The target is the ribonuclease P protein component from a Chloroflexota bacterium.

Target sequence: MKRRYRLRKRRDFERLYREGQAYVHPLVVLRVAPNDVGHPRIGITVSRAVGKAVHRNKVKRRLREIMRLRLNQLAPGYDYWLIARPPSAAVSYWALDDAVTSLLQRAGLLYPTFTHEDGHEQHEARA

Starting binder sequence: QDEELYALFKFLVSAGFSEEEAAEMVKRLLKKGGKVSDEAIEKYKKSLDEDVDMDDPDNADDLIILMALAALREQQ

Here is the predicted structure of the unmutated complex.
């Protein structure tokens, strides 16, 4: 994921923590807040409780890919912080993707896209 | 104090950590010298423009604890 789309500053995480809205799923937590940069910025945290480094790195890679593929469906002007929960290391990629999609839908921040990937079926499935 | 640590524990659970994980994070805090001083909180507040690598789980856990404690001490 490109550097401009990554949360990097302590103040960004502090603001998401203090002012962000939290949405909880058994596999992952999403915290979101409006930003003033006009495009999505994404942070991903995988704590030691998820497991050993190989498992944490797998979960982290999967969450980055899930969010990268959705960049053009995310509401612009929001920061997104994903916090992996311990069960996330034991599920399939698709179960993790479903969890993230559910959280984004509950937040009202996942939009249908008119992308070049044949958006007809994706658009209707989201409706 | 013990009330603050309990509030921290509850905060960590609400952020998505299991009770076992939250307890371990609090335990790690105590081993690092026990209480987080007001000076440490002020240092954290002055460092808000610094980058943080949240991919490092130690940085992530430590930052989450500092954020929670700063918020808890400012509740008035």
């Amino acid at each position: 994921m490109k550097r401009r789309y990554r949360l990097r500053k302590r103040r960004d995480f502090e603001r998401l923590y203090r002012e962000g809205q939290a949405y909880v799923h058994p596999l992952v937590v999403l915290r979101v807040a409006p930003n003033d940069v006009g495009h999505p910025r994404i942070g991903i945290t995988v704590s030691r409780a998820v497991g050993k480094a190989v498992h944490r790195n797998k979960v982290k890679r999967r969450l980055r890919e899930i969010m990268r593929l959705r960049l053009n469906q995310l509401a612009p002007g929001y920061d997104y912080w994903l916090i992996a929960r311990p069960p996330s290391a034991a599920v399939s990629y698709w179960a993790l993707d479903d969890a993230v999609t559910s959280l984004l839908q509950r937040a009202g921040l996942l939009y249908p896209t008119f992308t070049h990937e044949d958006g007809h079926e994706q658009h209707e499935a989201r409706a | 104090q013990d009330e603050e640590l309990y509030a921290l524990f509850k905060f960590l659970v609400s952020a998505g950590f299991s009770e076992e994980e939250a307890a371990e994070m609090v335990k790690r805090l105590l081993k690092k010298g026990g209480k987080v001083s007001d000076e440490a909180i002020e240092k954290y507040k002055k460092s808000l423009d610094e980058d943080v690598d949240m991919d490092d789980p130690d940085n992530a856990d430590d930052l989450i604890i500092l954020m929670a404690l700063a918020a808890l001490r400012e509740q008035q």

Every structure and outcome described here is a computed prediction, and none comes from a measurement.

## Candidate 1: Asp49

What does leucine do in place of the binder's Asp49? The candidate is predicted to bind worse than the starting design, which remains the baseline. The loop aspartate forms a salt bridge with target Arg11 and a backbone hydrogen bond to target Lys9. With leucine, the binder cannot be placed reliably on the target. Losing a negative charge beside these basic residues is a plausible cause.

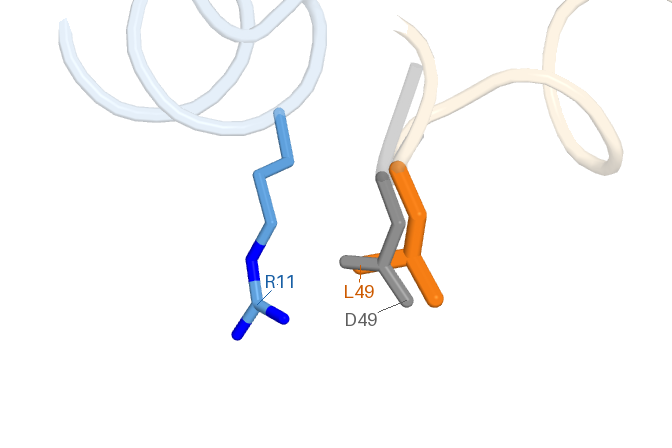
Leucine (orange) in place of binder Asp49 (gray), with target Arg11 in blue. The close-ups each come from a single predicted structure, whose polar contacts are dashed; some don't hold up in repeat predictions, and the text doesn't count them.

## Candidate 2: Tyr6 and Leu63

How does the binder fare with glutamate in place of Tyr6 and phenylalanine in place of Leu63? It scores above the baseline, and both substitutions are carried forward. Position 6, in helix 1, has no steady target contact before or after. In helix 4, Phe63 rests against target Arg10 and Phe13 as leucine did, and its flat ring may suit those neighbours.

Elsewhere, binder Ala15 and Tyr44 gain hydrogen bonds to target Arg31 and Glu14, respectively. Binder Met54 gains contact with target Thr45, while binder Met67 leaves target Phe13. Because the substitutions come together, neither can take the credit alone.

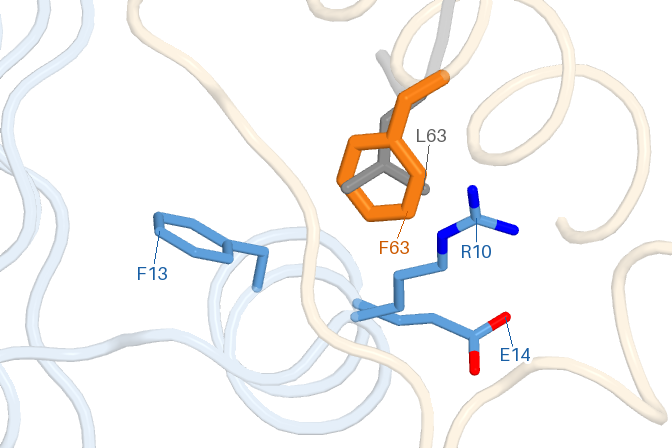
Phenylalanine in place of binder Leu63, with target Arg10, Phe13 and Glu14.

## Candidate 3: Ala71

What follows from phenylalanine in place of Ala71, in the binder's fourth helix? Predicted binding is worse, so alanine stays. Alanine only grazes target Tyr17 and Arg18. The ring does settle against Arg18, but binder Ala15 loses its hydrogen bond to target Arg31, and binder Tyr44 and Ala68 lose their packing against target Glu14 and Tyr17. The added bulk seems to buy a local contact at the expense of the surrounding fit.

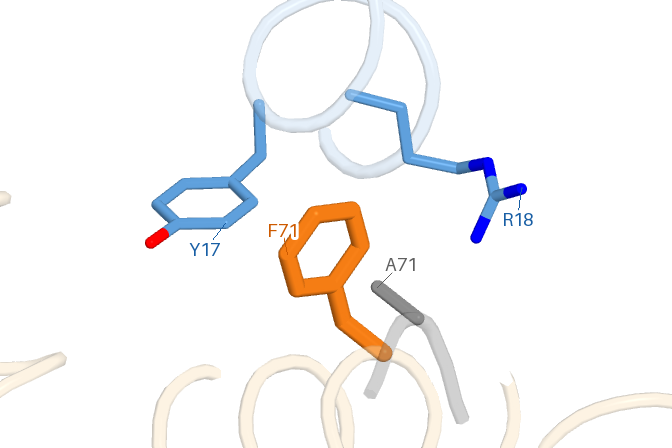
Phenylalanine in place of binder Ala71, beside target Tyr17 and Arg18.

## Candidate 4: Leu48

How does lysine in place of the binder's Leu48 compare? It scores below the baseline and is dropped. This loop leucine lies against target Arg10, Arg11 and Glu14, and its backbone hydrogen-bonds to that of Arg11. Lysine keeps the Arg11 contacts and forms a salt bridge with Glu14, but no longer packs against Arg10 or Glu14. Binder Glu74 also ends up near the like charge of target Glu14. The new salt bridge apparently cannot make up for these changes.

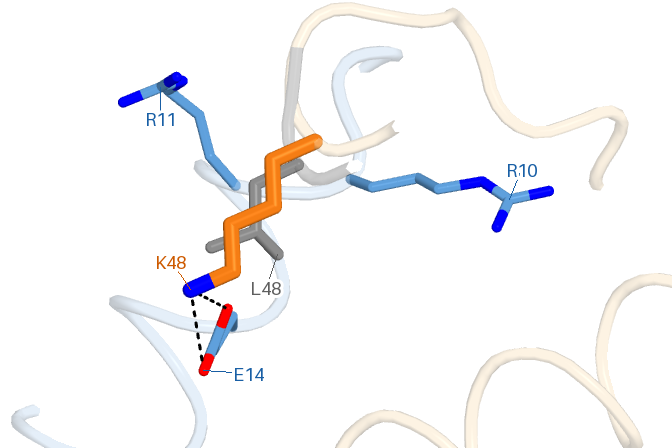
Lysine in place of binder Leu48, with target Arg10, Arg11 and Glu14.

## Candidate 5: Phe63

What happens with lysine in place of the binder's Phe63? The design is predicted to bind far worse, and the baseline stands. Phenylalanine sits against target Arg10 and Phe13, whereas the lysine version yields no dependable model of the complex. A flexible, positive side chain probably makes a poor neighbour for an arginine and a nonpolar ring.

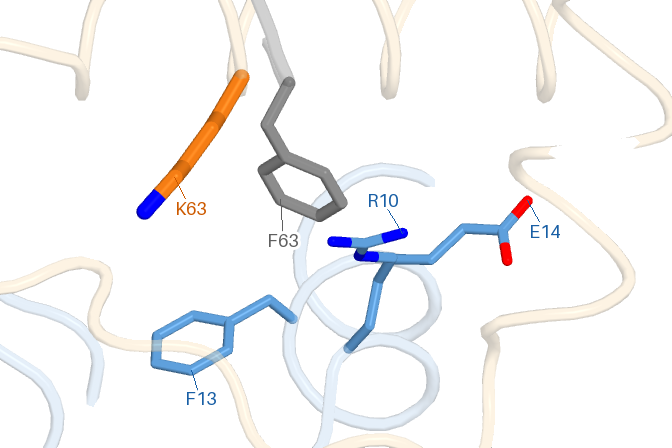
Lysine in place of binder Phe63, near target Arg10, Phe13 and Glu14.

## Candidate 6: Phe63

And tyrosine in place of the binder's Phe63? This candidate scores far below the baseline and is set aside. Tyrosine adds only a hydroxyl to the ring that meets target Arg10 and Phe13, yet the binder's position becomes uncertain. The site may lack room for that group, or a hydrogen-bond partner to offset burying it.

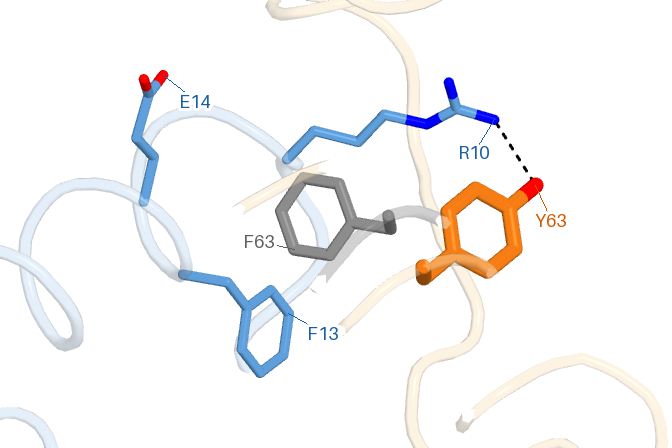
Tyrosine in place of binder Phe63, with target Arg10, Phe13 and Glu14.

## Candidate 7: Leu48

What is the effect of glutamine in place of the binder's Leu48? The prediction is for worse binding, so leucine is kept. Glutamine preserves the packing against target Arg10 and Arg11 and the backbone pairing, and adds a hydrogen bond to the Arg11 backbone. However, it gives up contact with target Glu14. Other losses include the salt bridge from binder Asp55 to target Lys60 and the contact of binder Met67 with target Trp81. A polar amide seems to fill this site less well than leucine's nonpolar tip.

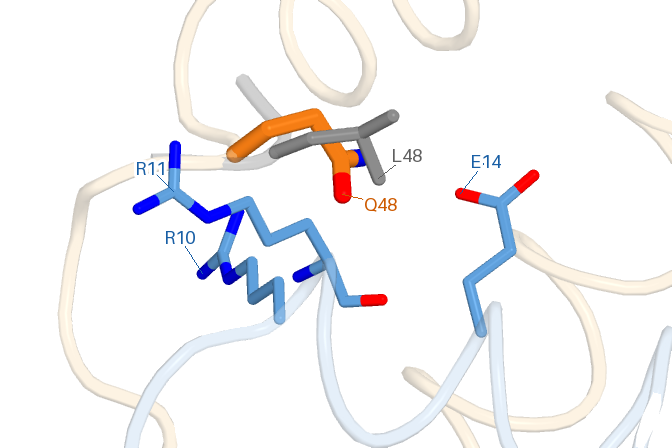
Glutamine in place of binder Leu48, beside target Arg10, Arg11 and Glu14.

## Candidate 8: Phe63

How does isoleucine do in place of the binder's Phe63? It is predicted to bind far worse, and phenylalanine remains. No trustworthy arrangement emerges to show how isoleucine would meet target Arg10 and Phe13. Since leucine made both contacts in the starting design, being nonpolar is apparently not enough. Isoleucine branches closer to the backbone, which may suit both the helix and the site less well.

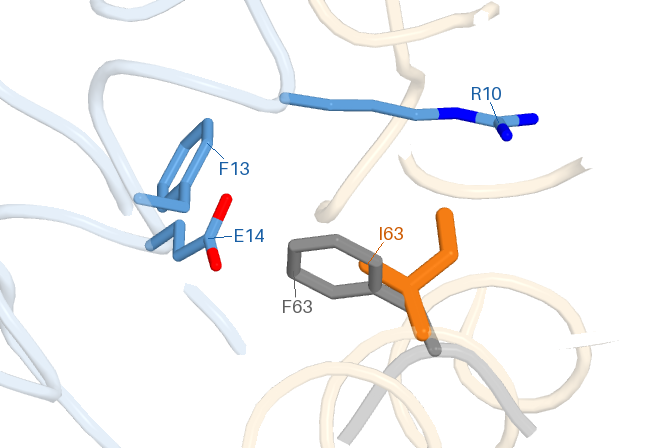
Isoleucine in place of binder Phe63, with target Arg10, Phe13 and Glu14.

## Candidate 9: Asp55

What comes of glutamine in place of the binder's Asp55? The candidate scores about level with the baseline, which keeps its aspartate. That loop residue forms salt bridges with target Lys60 and Arg64. Glutamine loses both, but still leans on Lys60 and makes a backbone hydrogen bond to it. Either the new bond compensates or these salt bridges contribute little.

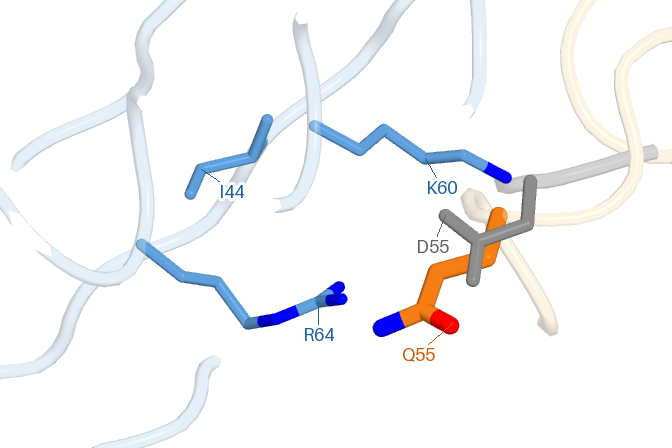
Glutamine in place of binder Asp55, with target Ile44, Lys60 and Arg64.

## Candidate 10: Leu48

Where does asparagine in place of the binder's Leu48 leave the design? It scores far below the baseline and is discarded. The complex is too uncertain for its contacts to be read. Asparagine resembles leucine in outline but is smaller and polar, so it probably cannot reproduce the packing across target Arg10, Arg11 and Glu14. Even charged residues like these have carbon stems that welcome a nonpolar partner.

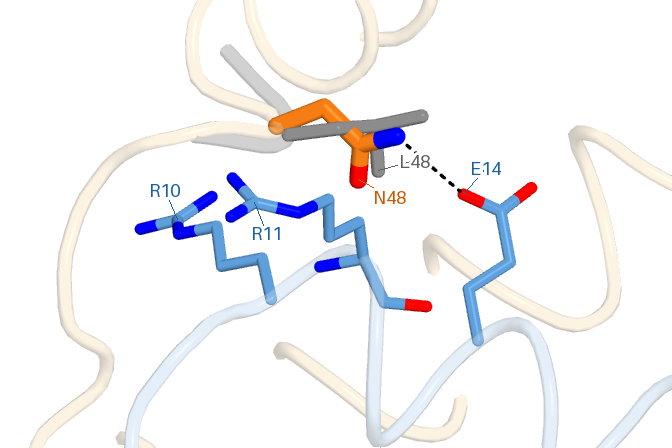
Asparagine in place of binder Leu48, near target Arg10, Arg11 and Glu14.

## Candidate 11: Asp58

What about proline in place of Asp58, near the start of the binder's fourth helix? This version is predicted to bind worse and is not kept. Aspartate forms a salt bridge with target Arg48, while proline merely rests against it. Binder Tyr44 also loses its hydrogen bond to target Glu14. The missing charge may be responsible, though proline's rigid backbone could contribute.

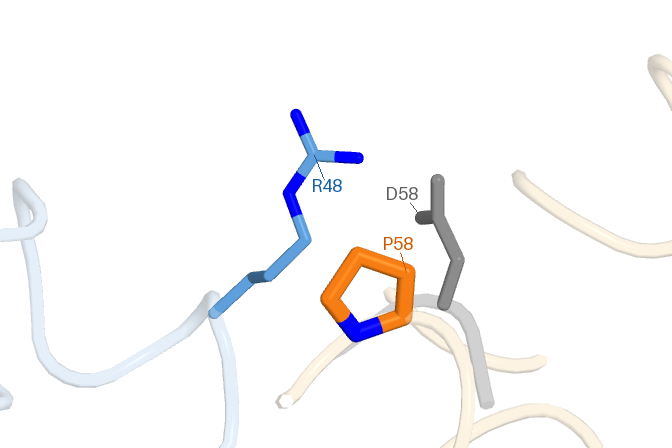
Proline in place of binder Asp58, beside target Arg48.

## Candidate 12: Phe11

How does the binder respond to tyrosine in place of Phe11, in helix 1? It scores below the baseline, so the substitution is dropped. Both rings lie against target Tyr17, and the local contact does not explain the difference. Further away, binder Met54 leaves target Thr45, and binder Asp55 loses its salt bridge with target Lys60, suggesting a shift in how the binder sits.

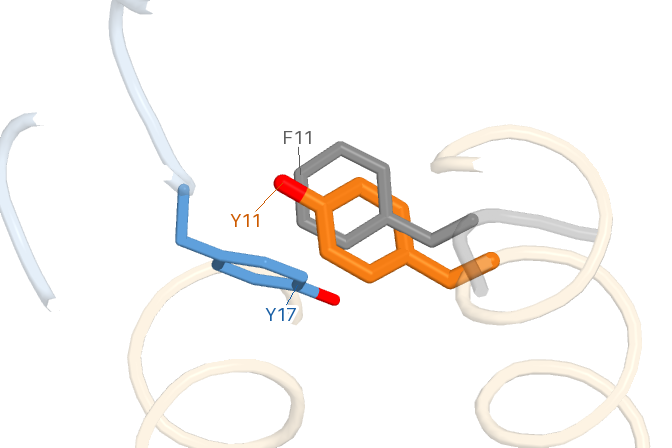
Tyrosine in place of binder Phe11, with target Tyr17.

## Candidate 13: Glu74

What does glutamine in place of the binder's Glu74 bring? Binding is predicted to be worse, and glutamate stays. Near the end of helix 4, glutamate forms a salt bridge with target Arg18. Glutamine, similar in size but neutral, finds no lasting contact, and binder Tyr44 also loses its hold on target Glu14. The comparison suggests that the negative charge matters here.

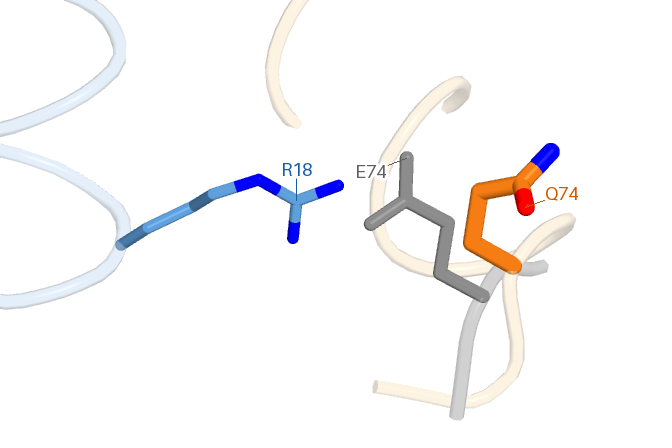
Glutamine in place of binder Glu74, with target Arg18.

## Candidate 14: Asn59

How does glutamate in place of the binder's Asn59 turn out? The candidate is predicted to bind better and becomes the baseline. Asparagine, in helix 4, has no steady target contact, and glutamate only brushes target Arg10. Some packing is even lost elsewhere, including that of binder Ala68 against target Tyr17. The contacts offer no clear explanation, although longer-range attraction to this basic surface could help.

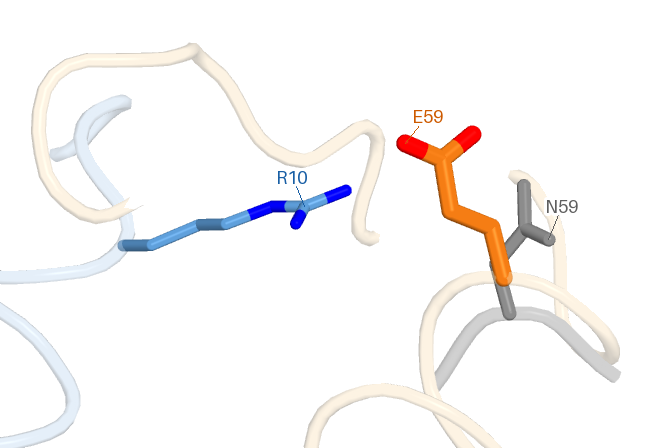
Glutamate in place of binder Asn59, near target Arg10.

## Candidate 15: Lys46

What results from alanine in place of Lys46, in the binder's third helix? Predicted binding is essentially unchanged, and the baseline keeps lysine. Neither side chain engages the target steadily, which fits the outcome. Removing a positive charge does not automatically help against a basic target.

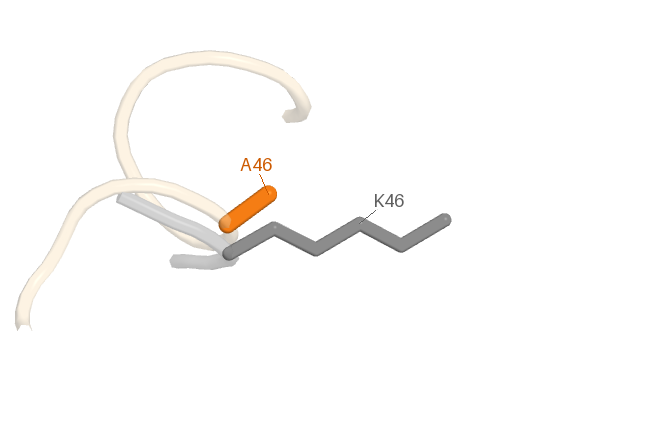
Alanine in place of binder Lys46, with no target residue close enough to be drawn.

## Candidate 16: Leu48 and Ala68

What if the binder has glycine in place of Leu48 and glutamate in place of Ala68? The pair scores far below the baseline, and neither is kept. No reliable binding geometry is found. Glycine removes the side chain that spans target Arg10, Arg11 and Glu14, and may loosen the loop. Binder Ala68 has no steady contact in the current baseline. Earlier results cast suspicion on the glycine, but the glutamate could share the blame.

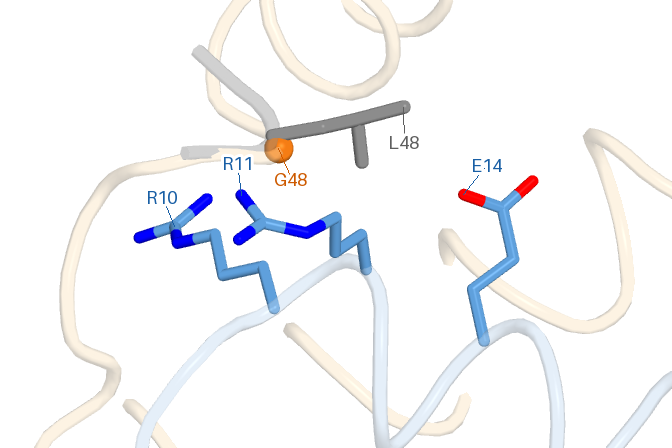
Glycine in place of binder Leu48, with target Arg10, Arg11 and Glu14.

## Candidate 17: Asp51 and Glu74

How does the binder do with serine in place of Asp51 and tryptophan in place of Glu74? It is predicted to bind worse, leaving the baseline as it is. In the loop, serine trades salt bridges with target Arg8 and Lys9 for a hydrogen bond to Arg8. Tryptophan lies against target Arg18, where glutamate formed a salt bridge. Binder Tyr44 also loses its hydrogen bond to target Glu14. Reduced charge pairing is a likely cause, but each substitution's share is unknown.

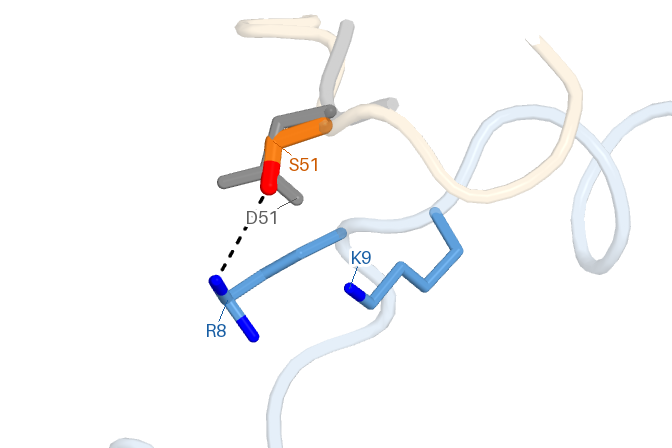
Serine in place of binder Asp51, beside target Arg8 and Lys9.

## Candidate 18: Leu48

What happens with tyrosine in place of the binder's Leu48? The design scores below the baseline, so leucine stays. Tyrosine keeps the backbone bond to target Arg11 and the packing against target Arg11 and Glu14, and adds a hydrogen bond to Glu14. It misses target Arg10, although binder Ser47 now packs there. Leucine's advantage may lie in fitting against this whole patch at once.

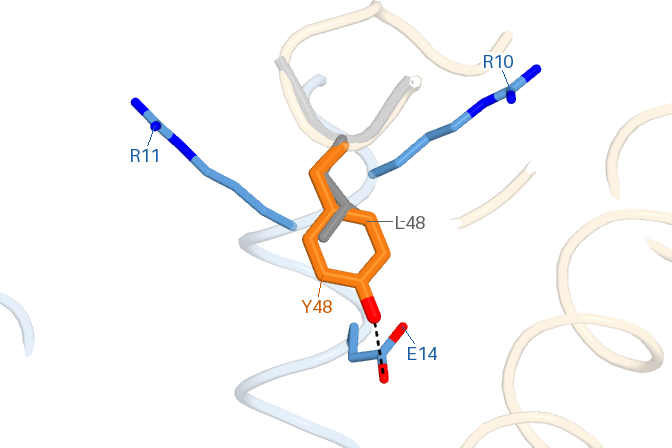
Tyrosine in place of binder Leu48, with target Arg10, Arg11 and Glu14.

## Candidate 19: Phe11

What does alanine do in place of the binder's Phe11? This candidate is predicted to bind far better and becomes the baseline. Where the ring pressed against target Tyr17, alanine hardly reaches it, and binder Asp55 gains a backbone hydrogen bond to target Lys60. These changes do not account for so large a gain. Given that tyrosine fared worse here, a bulky ring may hinder the binder from settling against the target.

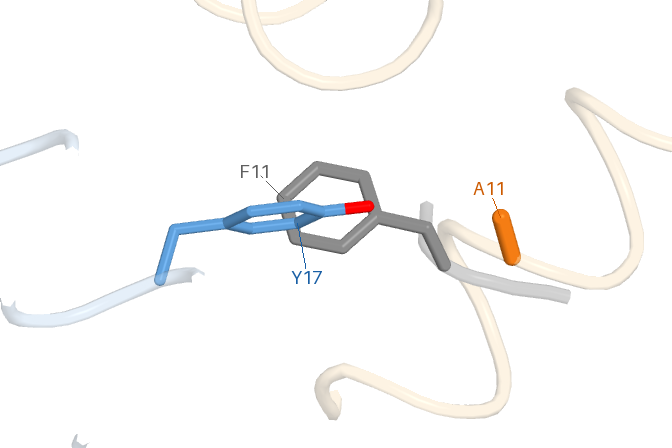
Alanine in place of binder Phe11, beside target Tyr17.

## The resulting design

Candidate 19 is the best overall and is predicted to bind far better than the starting binder, with a confidently modelled interface. It carries glutamate in place of Tyr6, alanine in place of Phe11, glutamate in place of Asn59 and phenylalanine in place of Leu63.

Final binder sequence: QDEELEALFKALVSAGFSEEEAAEMVKRLLKKGGKVSDEAIEKYKKSLDEDVDMDDPDEADDFIILMALAALREQQ

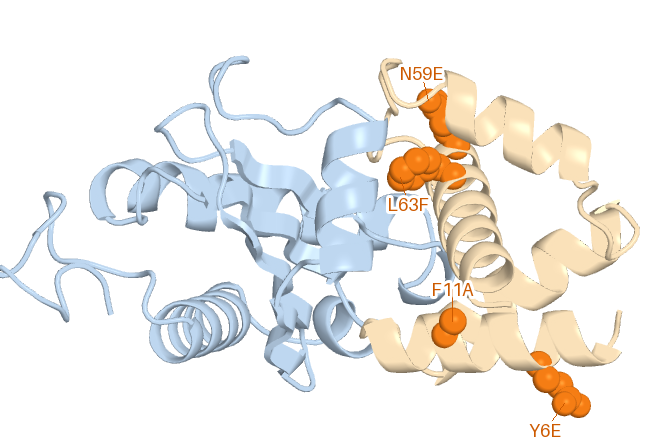
The whole final complex, with the target in pale blue, the binder in pale orange and the side chains that differ from the start as orange spheres.

## What this target wants from a binder

The modelled interface rests on the binder's loop from Leu48 to Val52, which hydrogen-bonds along target Arg8 to Arg11, and on helix 4, which covers target Phe13, Tyr17 and Trp81. The predictions favor closely fitted nonpolar side chains at binder positions 48 and 63. Leucine at 48 outperforms the charged, amide and aromatic alternatives tried. At 63 they favor phenylalanine, with leucine also able to make the contacts, and weigh heavily against lysine, tyrosine and isoleucine.

Around this core, the predictions favor acidic binder residues facing basic target ones: Asp49 opposite Arg11, Asp58 opposite Arg48, Glu74 opposite Arg18 and Glu59 near Arg10. Binder Asp51 may belong with them, although it is never changed alone, while the charge of binder Asp55 appears dispensable.

Near target Tyr17 and Arg18, the predictions favor small side chains at binder positions 11 and 71, where alanine scores above phenylalanine. They argue against bulky rings at those two positions, and against trading the fit of binder Leu48 for an extra hydrogen bond or salt bridge.